Side-chain swaps in a nanobody against an archaeal transcobalamin-like domain

The surface this nanobody covers is a patch of strands and adjoining loops, rich in aromatic side chains and exposed backbone groups. It belongs to a transcobalamin-like C-terminal domain-containing protein from a Thermoprotei archaeon. All structures and binding effects here are computed predictions, and none has been measured.

Target: MSKVDLWRLLAVIATCWAIATSSLAIHYYTVSSIHPAPSAELGKVVLIVDYGNGTFHLYNVTAHLPTTLFNLTLNVAEVHYQVYSGLGVFVTSINGVANNPVENKYWTWWYWDGEQWVEGPVGAGQFELKGGEVVCWYYSRFDPATWVSEKPSSKIISVGMASPQEGSAG

Starting nanobody: QVQLQESGGGLVQAGGSLRLSCAGSGRTFGIEAYAWFRQAPGKEREFVSSINLIVGKTVYRDSVKGRFTIARDNAANAVYLQMNSLKPEDTAVYYCAARGPNTPFTYWGQGTQVTVSS

Modelled complex:
């Protein structure tokens, strides 16, 4: 029995094992990435579009969730946007109201944590809605010298909960 | 989550120059704008400069106009702050900040010390 023959056999076994484990890892990763996406069931989200001038639209949305905030917004409002490599979706207009660099007014999104409006942690194209969220697109004044954006009023929650007829068909 | 890493801080004599760099990394976050802030001991953190990467607009604090330049590195995913004609009052911890699209949420770096000796 040649020692070379033993080493060749061991090398083949090791290679086969490495290929098999790598193939299983690739398969598992691929299947997990595609299937199952969280079950797409009907859920509810409150989506508010606040124009920053005392007017707003409130949508009580029933939709197949999970979905992104951007996708949900597209279903209830007229949205203009651009897609940039590396950035994703950038919303430029909602319901005919466009970002205004001259007046430093821009669409921002916020979510309600039960007590206050909180800044969205990522872009709307990356934020997953699972049901039960209350979110707000706010046409916010931005101060470039302080890097601060105006926060939407908490009063809109009280009015919105009292008058939910503004929801659109979803 | 976005991770911001500053570099390039240090000790320099008045009139000297330093270049700070900031790079963002993270799985799912695009960056629309970067900003630099600074905080001296016992003082409020203050805005220094910002750049919007979509339109290329830059903003500077008045006290640094003409001495500091913010720009994106064309060859790298980094933003830098070139600081020339440094003065002792520029001594501070400098923080990089970043913001994604359509959100006021700001990610902050850990800061880098800049010390300007007289």
């Amino acid at each position: 029995m040649s020692k070379v023959d033993l080493w060749r056999l061991l090398a083949v076994i090791a290679t086969c094992w490495a290929i098999a484990t790598s193939s299983l890892a690739i398969h598992y990763y691929t299947v997990s990435s595609i299937h199952p996406a969280p079950s797409a069931e009907l859920g509810k989200v409150v989506l508010i579009v606040d124009y920053g001038n005392g007017t707003f639209h409130l949508y009580n949305v029933t939709a197949h969730l999970p979905t992104t905030l951007f996708n949900l917004t597209l279903n209830v409002a007229e949205v203009h946007y651009q897609v940039y490599s590396g950035l994703g979706v950038f919303v430029t207009s909602i319901n005919g109201v466009a970002n205004n660099p001259v007046e430093n007014k821009y669409w921002t999104w916020w979510y309600w944590d039960g007590e206050q409006w909180v800044e969205g942690p990522v872009g709307a194209g990356q934020f997953e809605l699972k049901g039960g969220e209350v979110v707000c697109w706010y046409y916010s004044r931005f101060d470039p010298a302080t890097w601060v954006s105006e926060k939407p009023s908490s009063k809109i929650i009280s009015v919105g909960m009292a008058s939910p007829q503004e929801g659109s068909a979803g | 989550q976005v991770q911001l890493q500053e570099s390039g801080g240090g000790l320099v004599q008045a009139g000297g120059s330093l270049r700070l760099s900031c790079a963002g990394s993270g799985r799912t976050f695009g960056i629309e704008a970067y900003a630099w802030f600074r905080q001296a001991p016992g003082k409020e953190r203050e805005f220094v400069s910002s750049i919007n990467l979509i339109v290329g607009k830059t903003v500077y604090r008045d006290s640094v106009k003409g001495r500091f330049t913010i720009a994106r590195d064309n060859a790298a995913n980094a933003v830098y702050l070139q600081m020339n004609s440094l003065k002792p009052e520029d001594t501070a911890v400098y923080y990089c900040a970043a913001r994604g699209p359509n959100t006021p949420f700001t990610y902050w770096g850990q800061g880098t010390q800049v010390t300007v000796s007289s």

Residues are numbered sequentially along each chain, without an antibody numbering scheme. Each variant is made from, and compared with, the best design so far, called the parent sequence.

1. N102H changes a CDR3 asparagine that rests against the target's Phe90, Val91 and Trp137. Its side chain hydrogen-bonds to the backbone of Val91 and Trp107, while its own backbone bonds to that of Trp109. The variant is a much poorer predicted binder, and no reliable bound arrangement emerges. Histidine can form hydrogen bonds too, but its ring probably cannot place them where the compact amide does.

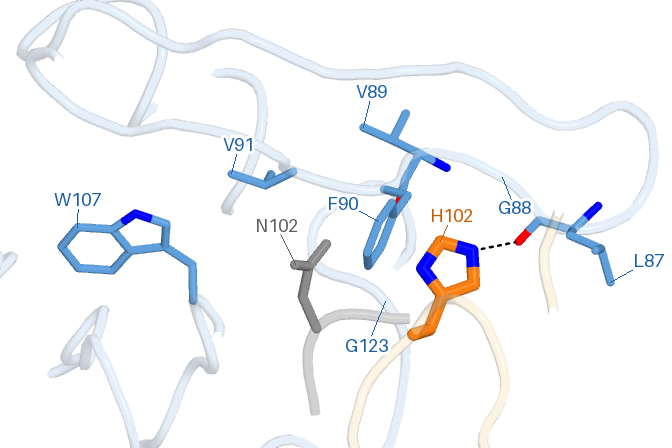
N102H near the target's Phe90, Val91 and Trp107, with the old side chain gray, the new one orange and target residues blue. Only one of the repeated predictions is pictured each time, with dashes for its possible hydrogen bonds; the text follows the consensus of the predictions, so the two can differ.

2. A97N replaces an alanine at the base of CDR3 whose methyl group meets the target's Trp147. This too gives a much poorer predicted binder. The model cannot place it on the target with confidence, perhaps because a larger, polar group crowds the space around the tryptophan ring.

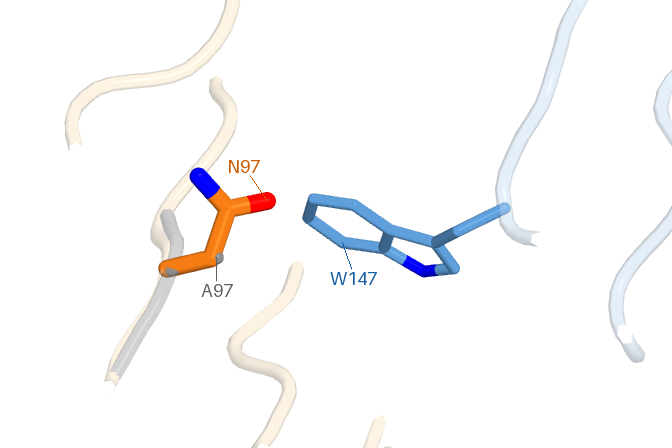
A97N beside the target's Trp147, with the variant laid onto the earlier design's pose.

3. T106L alters another CDR3 neighbor of the target's Trp147. With leucine here, the nanobody is a far poorer predicted binder. Leu106 makes no consistent contact and the binder shifts, so that Ala97 leaves Trp147 and both Ile54 and Pro101 leave the target's Leu87. Threonine's short, branched shape may help seat the loop.

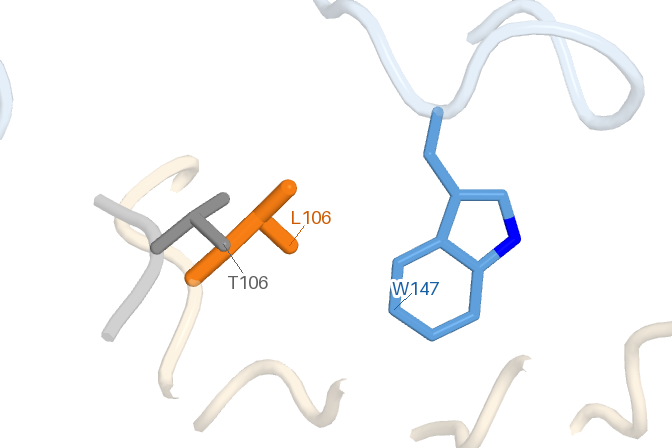
T106L and the target's Trp147.

4. P101F swaps a CDR3 proline that lies against the target's Leu87, Phe90 and Gly123. The result is a much poorer predicted binder. Phe101 keeps Phe90 and reaches the target's Tyr106, but loses Leu87 and Gly123. Elsewhere, the binder's Ile54, Thr103 and Phe105 lose their links to Leu87, Gly120 and Pro121, respectively. Proline likely supplies both a compact fit and a fixed bend in the loop.

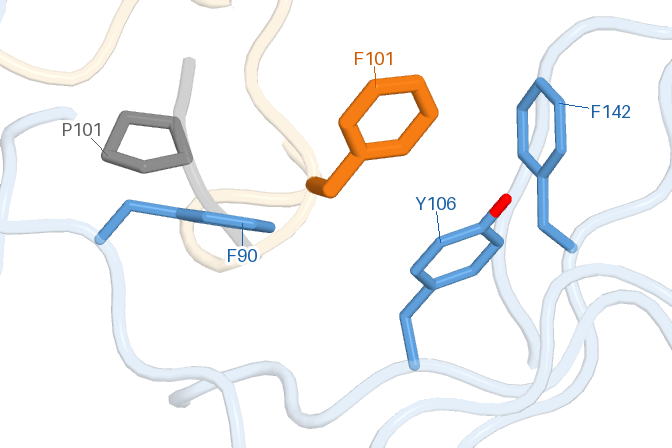
P101F with the target's Phe90, Tyr106 and Phe142, the old binder laid onto the new pose.

5. S50Y puts an aromatic ring in CDR2, where serine only grazes the target's Trp147. It makes a poorer predicted binder. Tyr50 does lie against Trp147, and the binder's Val59 joins it, but Ala35 and Ala97 lose the tryptophan and Phe47 loses the target's Ala145. The added bulk seems to displace existing packing, a cost that a few new contacts elsewhere do not repay.

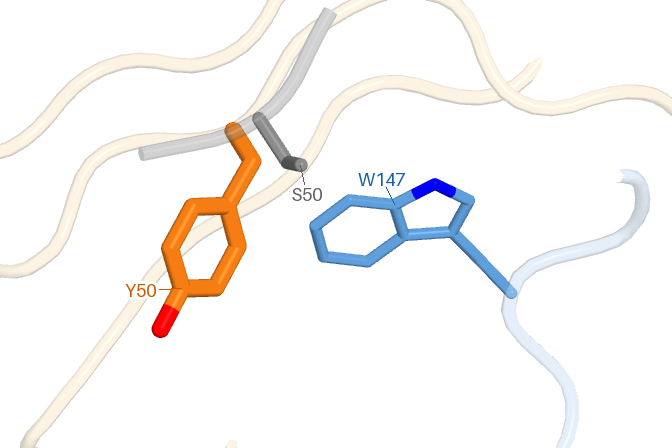
S50Y next to the target's Trp147.

6. P104Y replaces the CDR3 proline that sits on the target's Thr108, Trp110 and Glu119. This variant is a far poorer predicted binder, with no dependable model of the complex. A plausible reading is that the loop runs too close to the target here to accommodate a tyrosine ring.

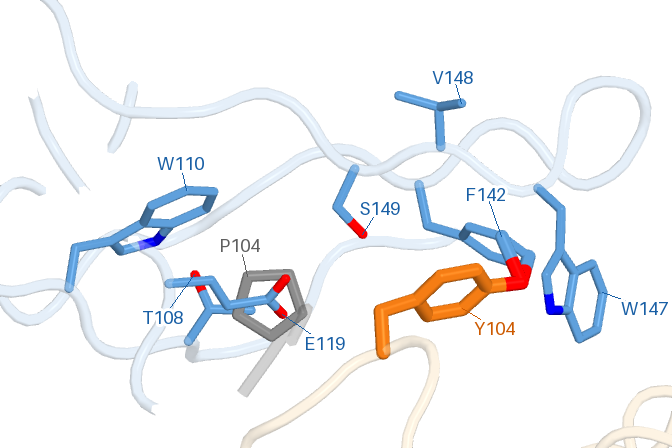
P104Y among target residues including Thr108, Trp110 and Glu119.

7. P104A trims that same proline, on the same target residues, to a methyl group. The variant is a better predicted binder and becomes the parent sequence. Ala104 keeps Trp110 and Glu119 but gives up Thr108, and the binder's Thr103 loses its hydrogen bond to the Gly120 backbone. In exchange, the binder's Ala33 meets Trp147, Phe37 meets Thr146, and Arg99 hydrogen-bonds to Ser149. A small, less constrained residue may let the nanobody settle more closely around Trp147, which would also fit the tyrosine result.

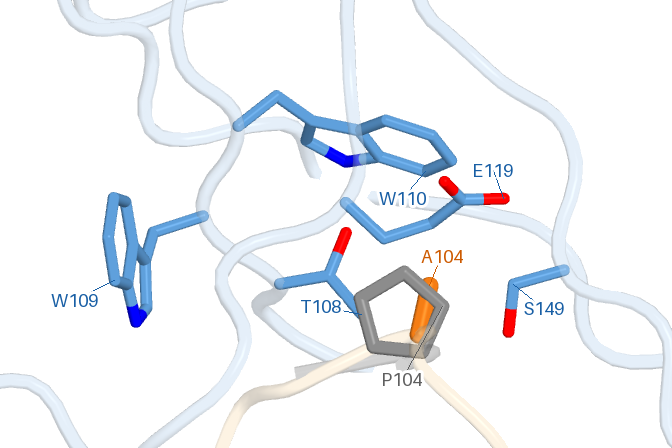
P104A with the target's Thr108, Trp110, Glu119 and Ser149.

8. N102F returns to the CDR3 asparagine that bonds to the target's backbone at Val91 and Trp107, beside Phe90 and Trp137. Phenylalanine yields a much poorer predicted binder, and the model finds no convincing way to dock it. Despite the aromatic surroundings, the site appears to need the amide's hydrogen bonds, which a phenyl ring cannot make.

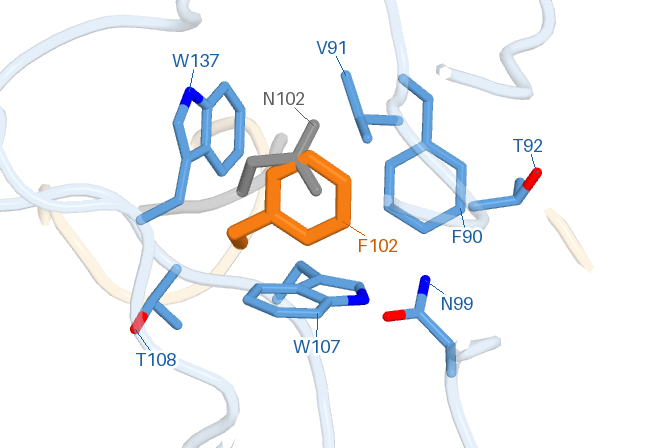
N102F near the target's Phe90, Val91, Trp107 and Trp137, with the variant laid onto the earlier design's pose.

9. R99M changes a CDR3 arginine that lies along the target's Phe142 and Trp147 and hydrogen-bonds to Ser149 and the Trp147 backbone. What comes out is a far poorer predicted binder, whose position on the target is uncertain. Methionine keeps a long, flexible chain, so the likely loss is the guanidinium group, which donates hydrogen bonds and interacts well with aromatic rings.

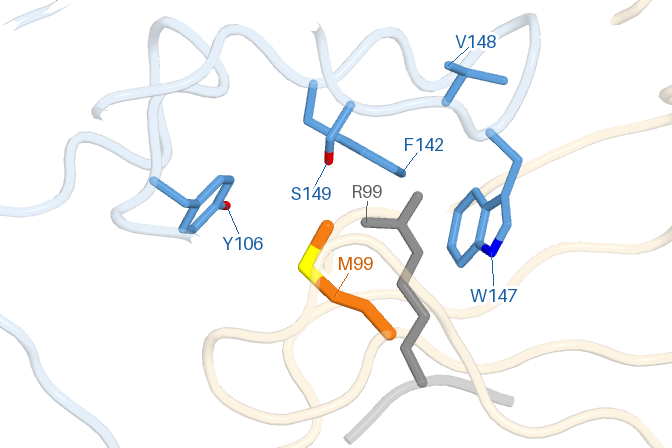
R99M with the target's Phe142, Trp147 and Ser149.

10. E32D shortens a CDR1 glutamate that leans on the target's Phe90. The shorter version is a poorer predicted binder. Asp32 hardly reaches Phe90, the binder's Phe37 loses Thr146, and Arg99 loses its bond to the Trp147 backbone, although Phe47 and Val59 pick up the target's Pro144. Since the charge is unchanged, glutamate's extra reach is probably what matters.

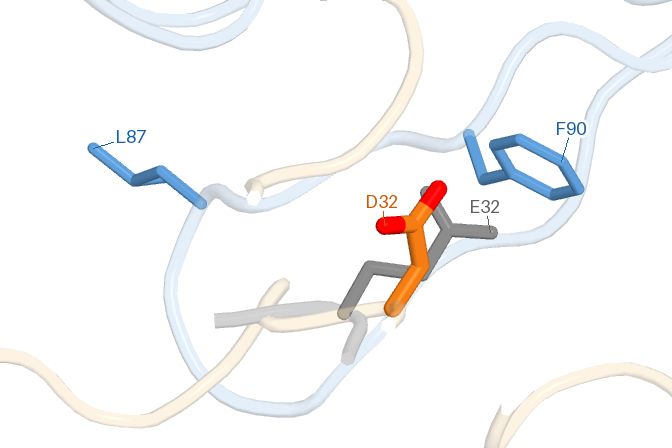
E32D beside the target's Leu87 and Phe90.

11. S50E revisits the CDR2 serine, which in the current parent sequence sits against the target's Trp147. The swap produces a much poorer predicted binder. Glu50 touches and hydrogen-bonds to Trp147, and the binder's Phe47 and Phe105 also reach that residue, but Ala33 and Ala35 lose it and Phe37 loses Thr146. As with tyrosine, a larger side chain seems to disturb the tryptophan's seat, and partly burying a charge may add to the cost.

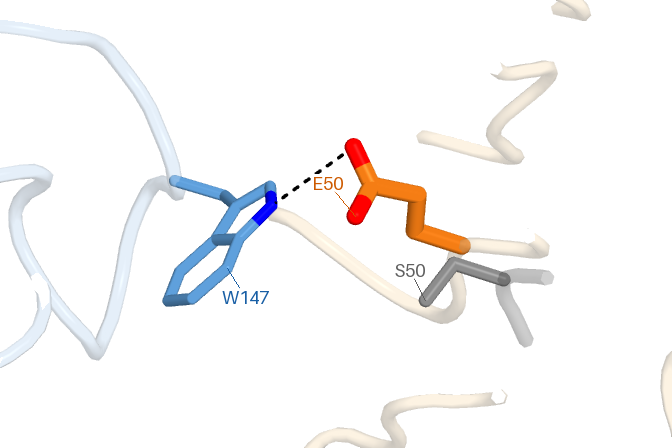
S50E next to the target's Trp147.

12. N102I offers a branched hydrocarbon in place of the asparagine bonded to the target's Val91 and Trp107 backbone. It is a far poorer predicted binder, without a trustworthy bound structure. Isoleucine is fairly close to asparagine in size, so together with histidine and phenylalanine it suggests a need for the amide's particular shape and bonding pattern.

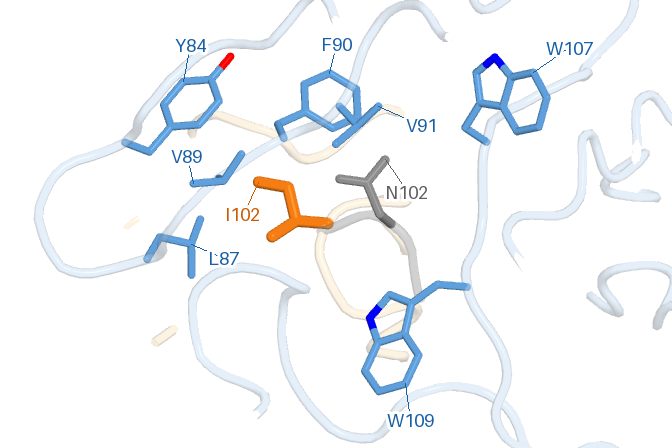
N102I among target residues including Phe90, Val91, Trp107 and Trp109.

13. F105R replaces a CDR3 phenylalanine resting on the target's Glu119 and Pro121. Arginine gives a better predicted binder, and this variant is the new parent sequence. Arg105 retains both contacts and adds a hydrogen bond to the Glu119 backbone. The binder's Ala104 now touches Thr108, while Thr103 recovers its bond to the Gly120 backbone but stops packing against Gly120 and Val122. Arginine probably suits this spot because its stem can pack while the residue also hydrogen-bonds. The nearby negative charge could help, though no salt bridge is seen.

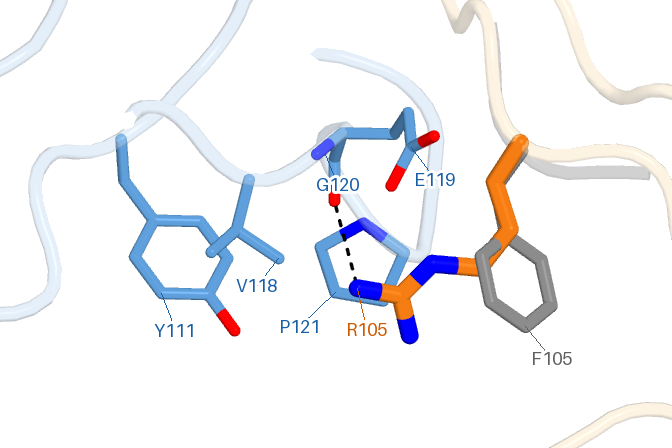
F105R with the target's Glu119, Gly120 and Pro121.

14. I54L moves the branch point of a CDR2 side chain that touches the target's Tyr84, Leu87 and Phe90. The variant is about as good a predicted binder as the parent sequence, which is retained. Leu54 touches the same residues, suggesting that this hydrophobic patch accepts either shape.

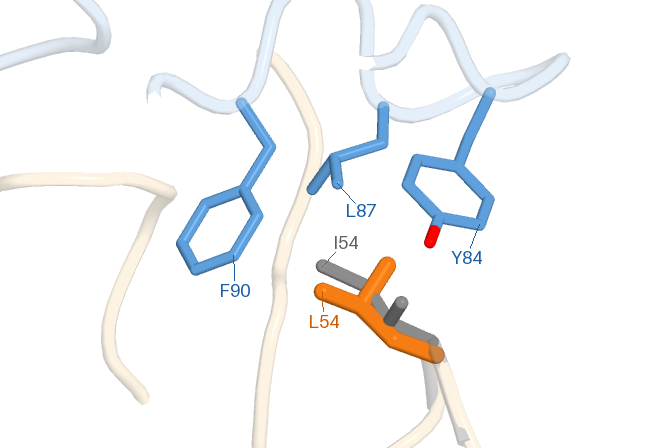
I54L against the target's Tyr84, Leu87 and Phe90.

15. A98P changes a CDR3 alanine that only brushes the target's Trp147. Proline leaves the nanobody a much poorer predicted binder. Pro98 has no stable contact, and the binder's Phe29, Phe37 and Ile54 lose Val122, Thr146 and Tyr84, respectively, while Phe47 and Val59 gain Pro144. Such scattered changes suggest a backbone effect, with proline distorting the strand that leads into CDR3.

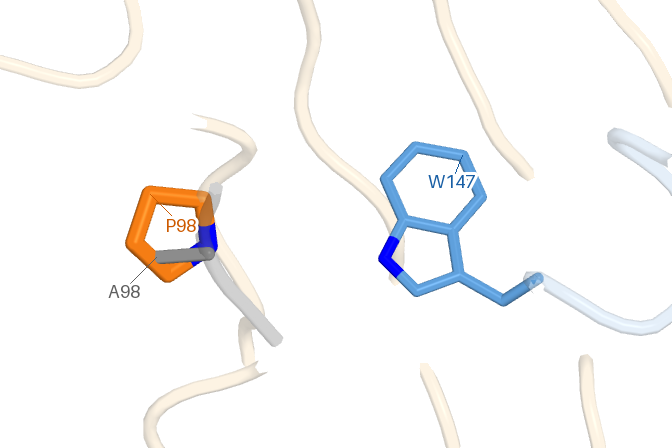
A98P and the target's Trp147.

The best design overall is variant 13, carrying P104A/F105R, and it is a much better predicted binder than the starting nanobody, with a confidently modelled interface.

Final nanobody: QVQLQESGGGLVQAGGSLRLSCAGSGRTFGIEAYAWFRQAPGKEREFVSSINLIVGKTVYRDSVKGRFTIARDNAANAVYLQMNSLKPEDTAVYYCAARGPNTARTYWGQGTQVTVSS

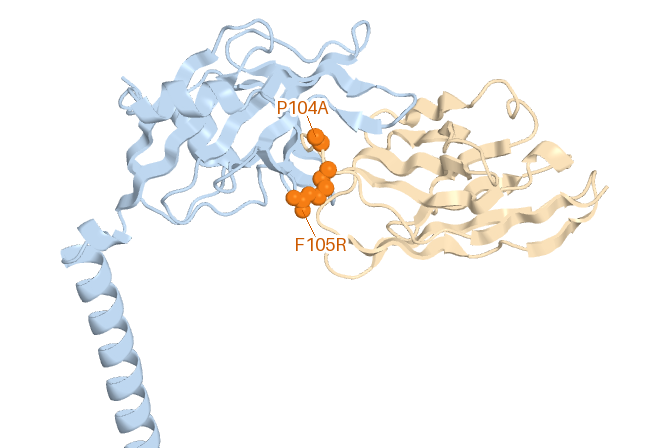
The whole final complex, with the target pale blue, the binder pale orange and the side chains that differ from the start as orange spheres.

The predictions favor a binder whose CDR3 carries most of the interface. They favor Asn102 for bonding to the target's backbone at Val91 and Trp107, Pro101 against Leu87 and Phe90, and Arg99 alongside Phe142, Trp147 and Ser149. The target's Trp147 is best surrounded by small binder residues, including Ala33, Ala35, Ser50, Ala97 and Thr106. On the target's Trp110, Glu119 and Pro121, the preference is for a small Ala104 followed by Arg105, which both packs and hydrogen-bonds. The target's Phe90 suits the reach of the binder's Glu32 and either isoleucine or leucine at position 54.

The predictions argue against replacing the binder's Asn102 or Arg99, adding bulk at 50, 97, 101, 104 or 106, shortening Glu32, and putting proline at 98. A new contact with the target's Trp147 is not expected to help if it displaces the packing already there.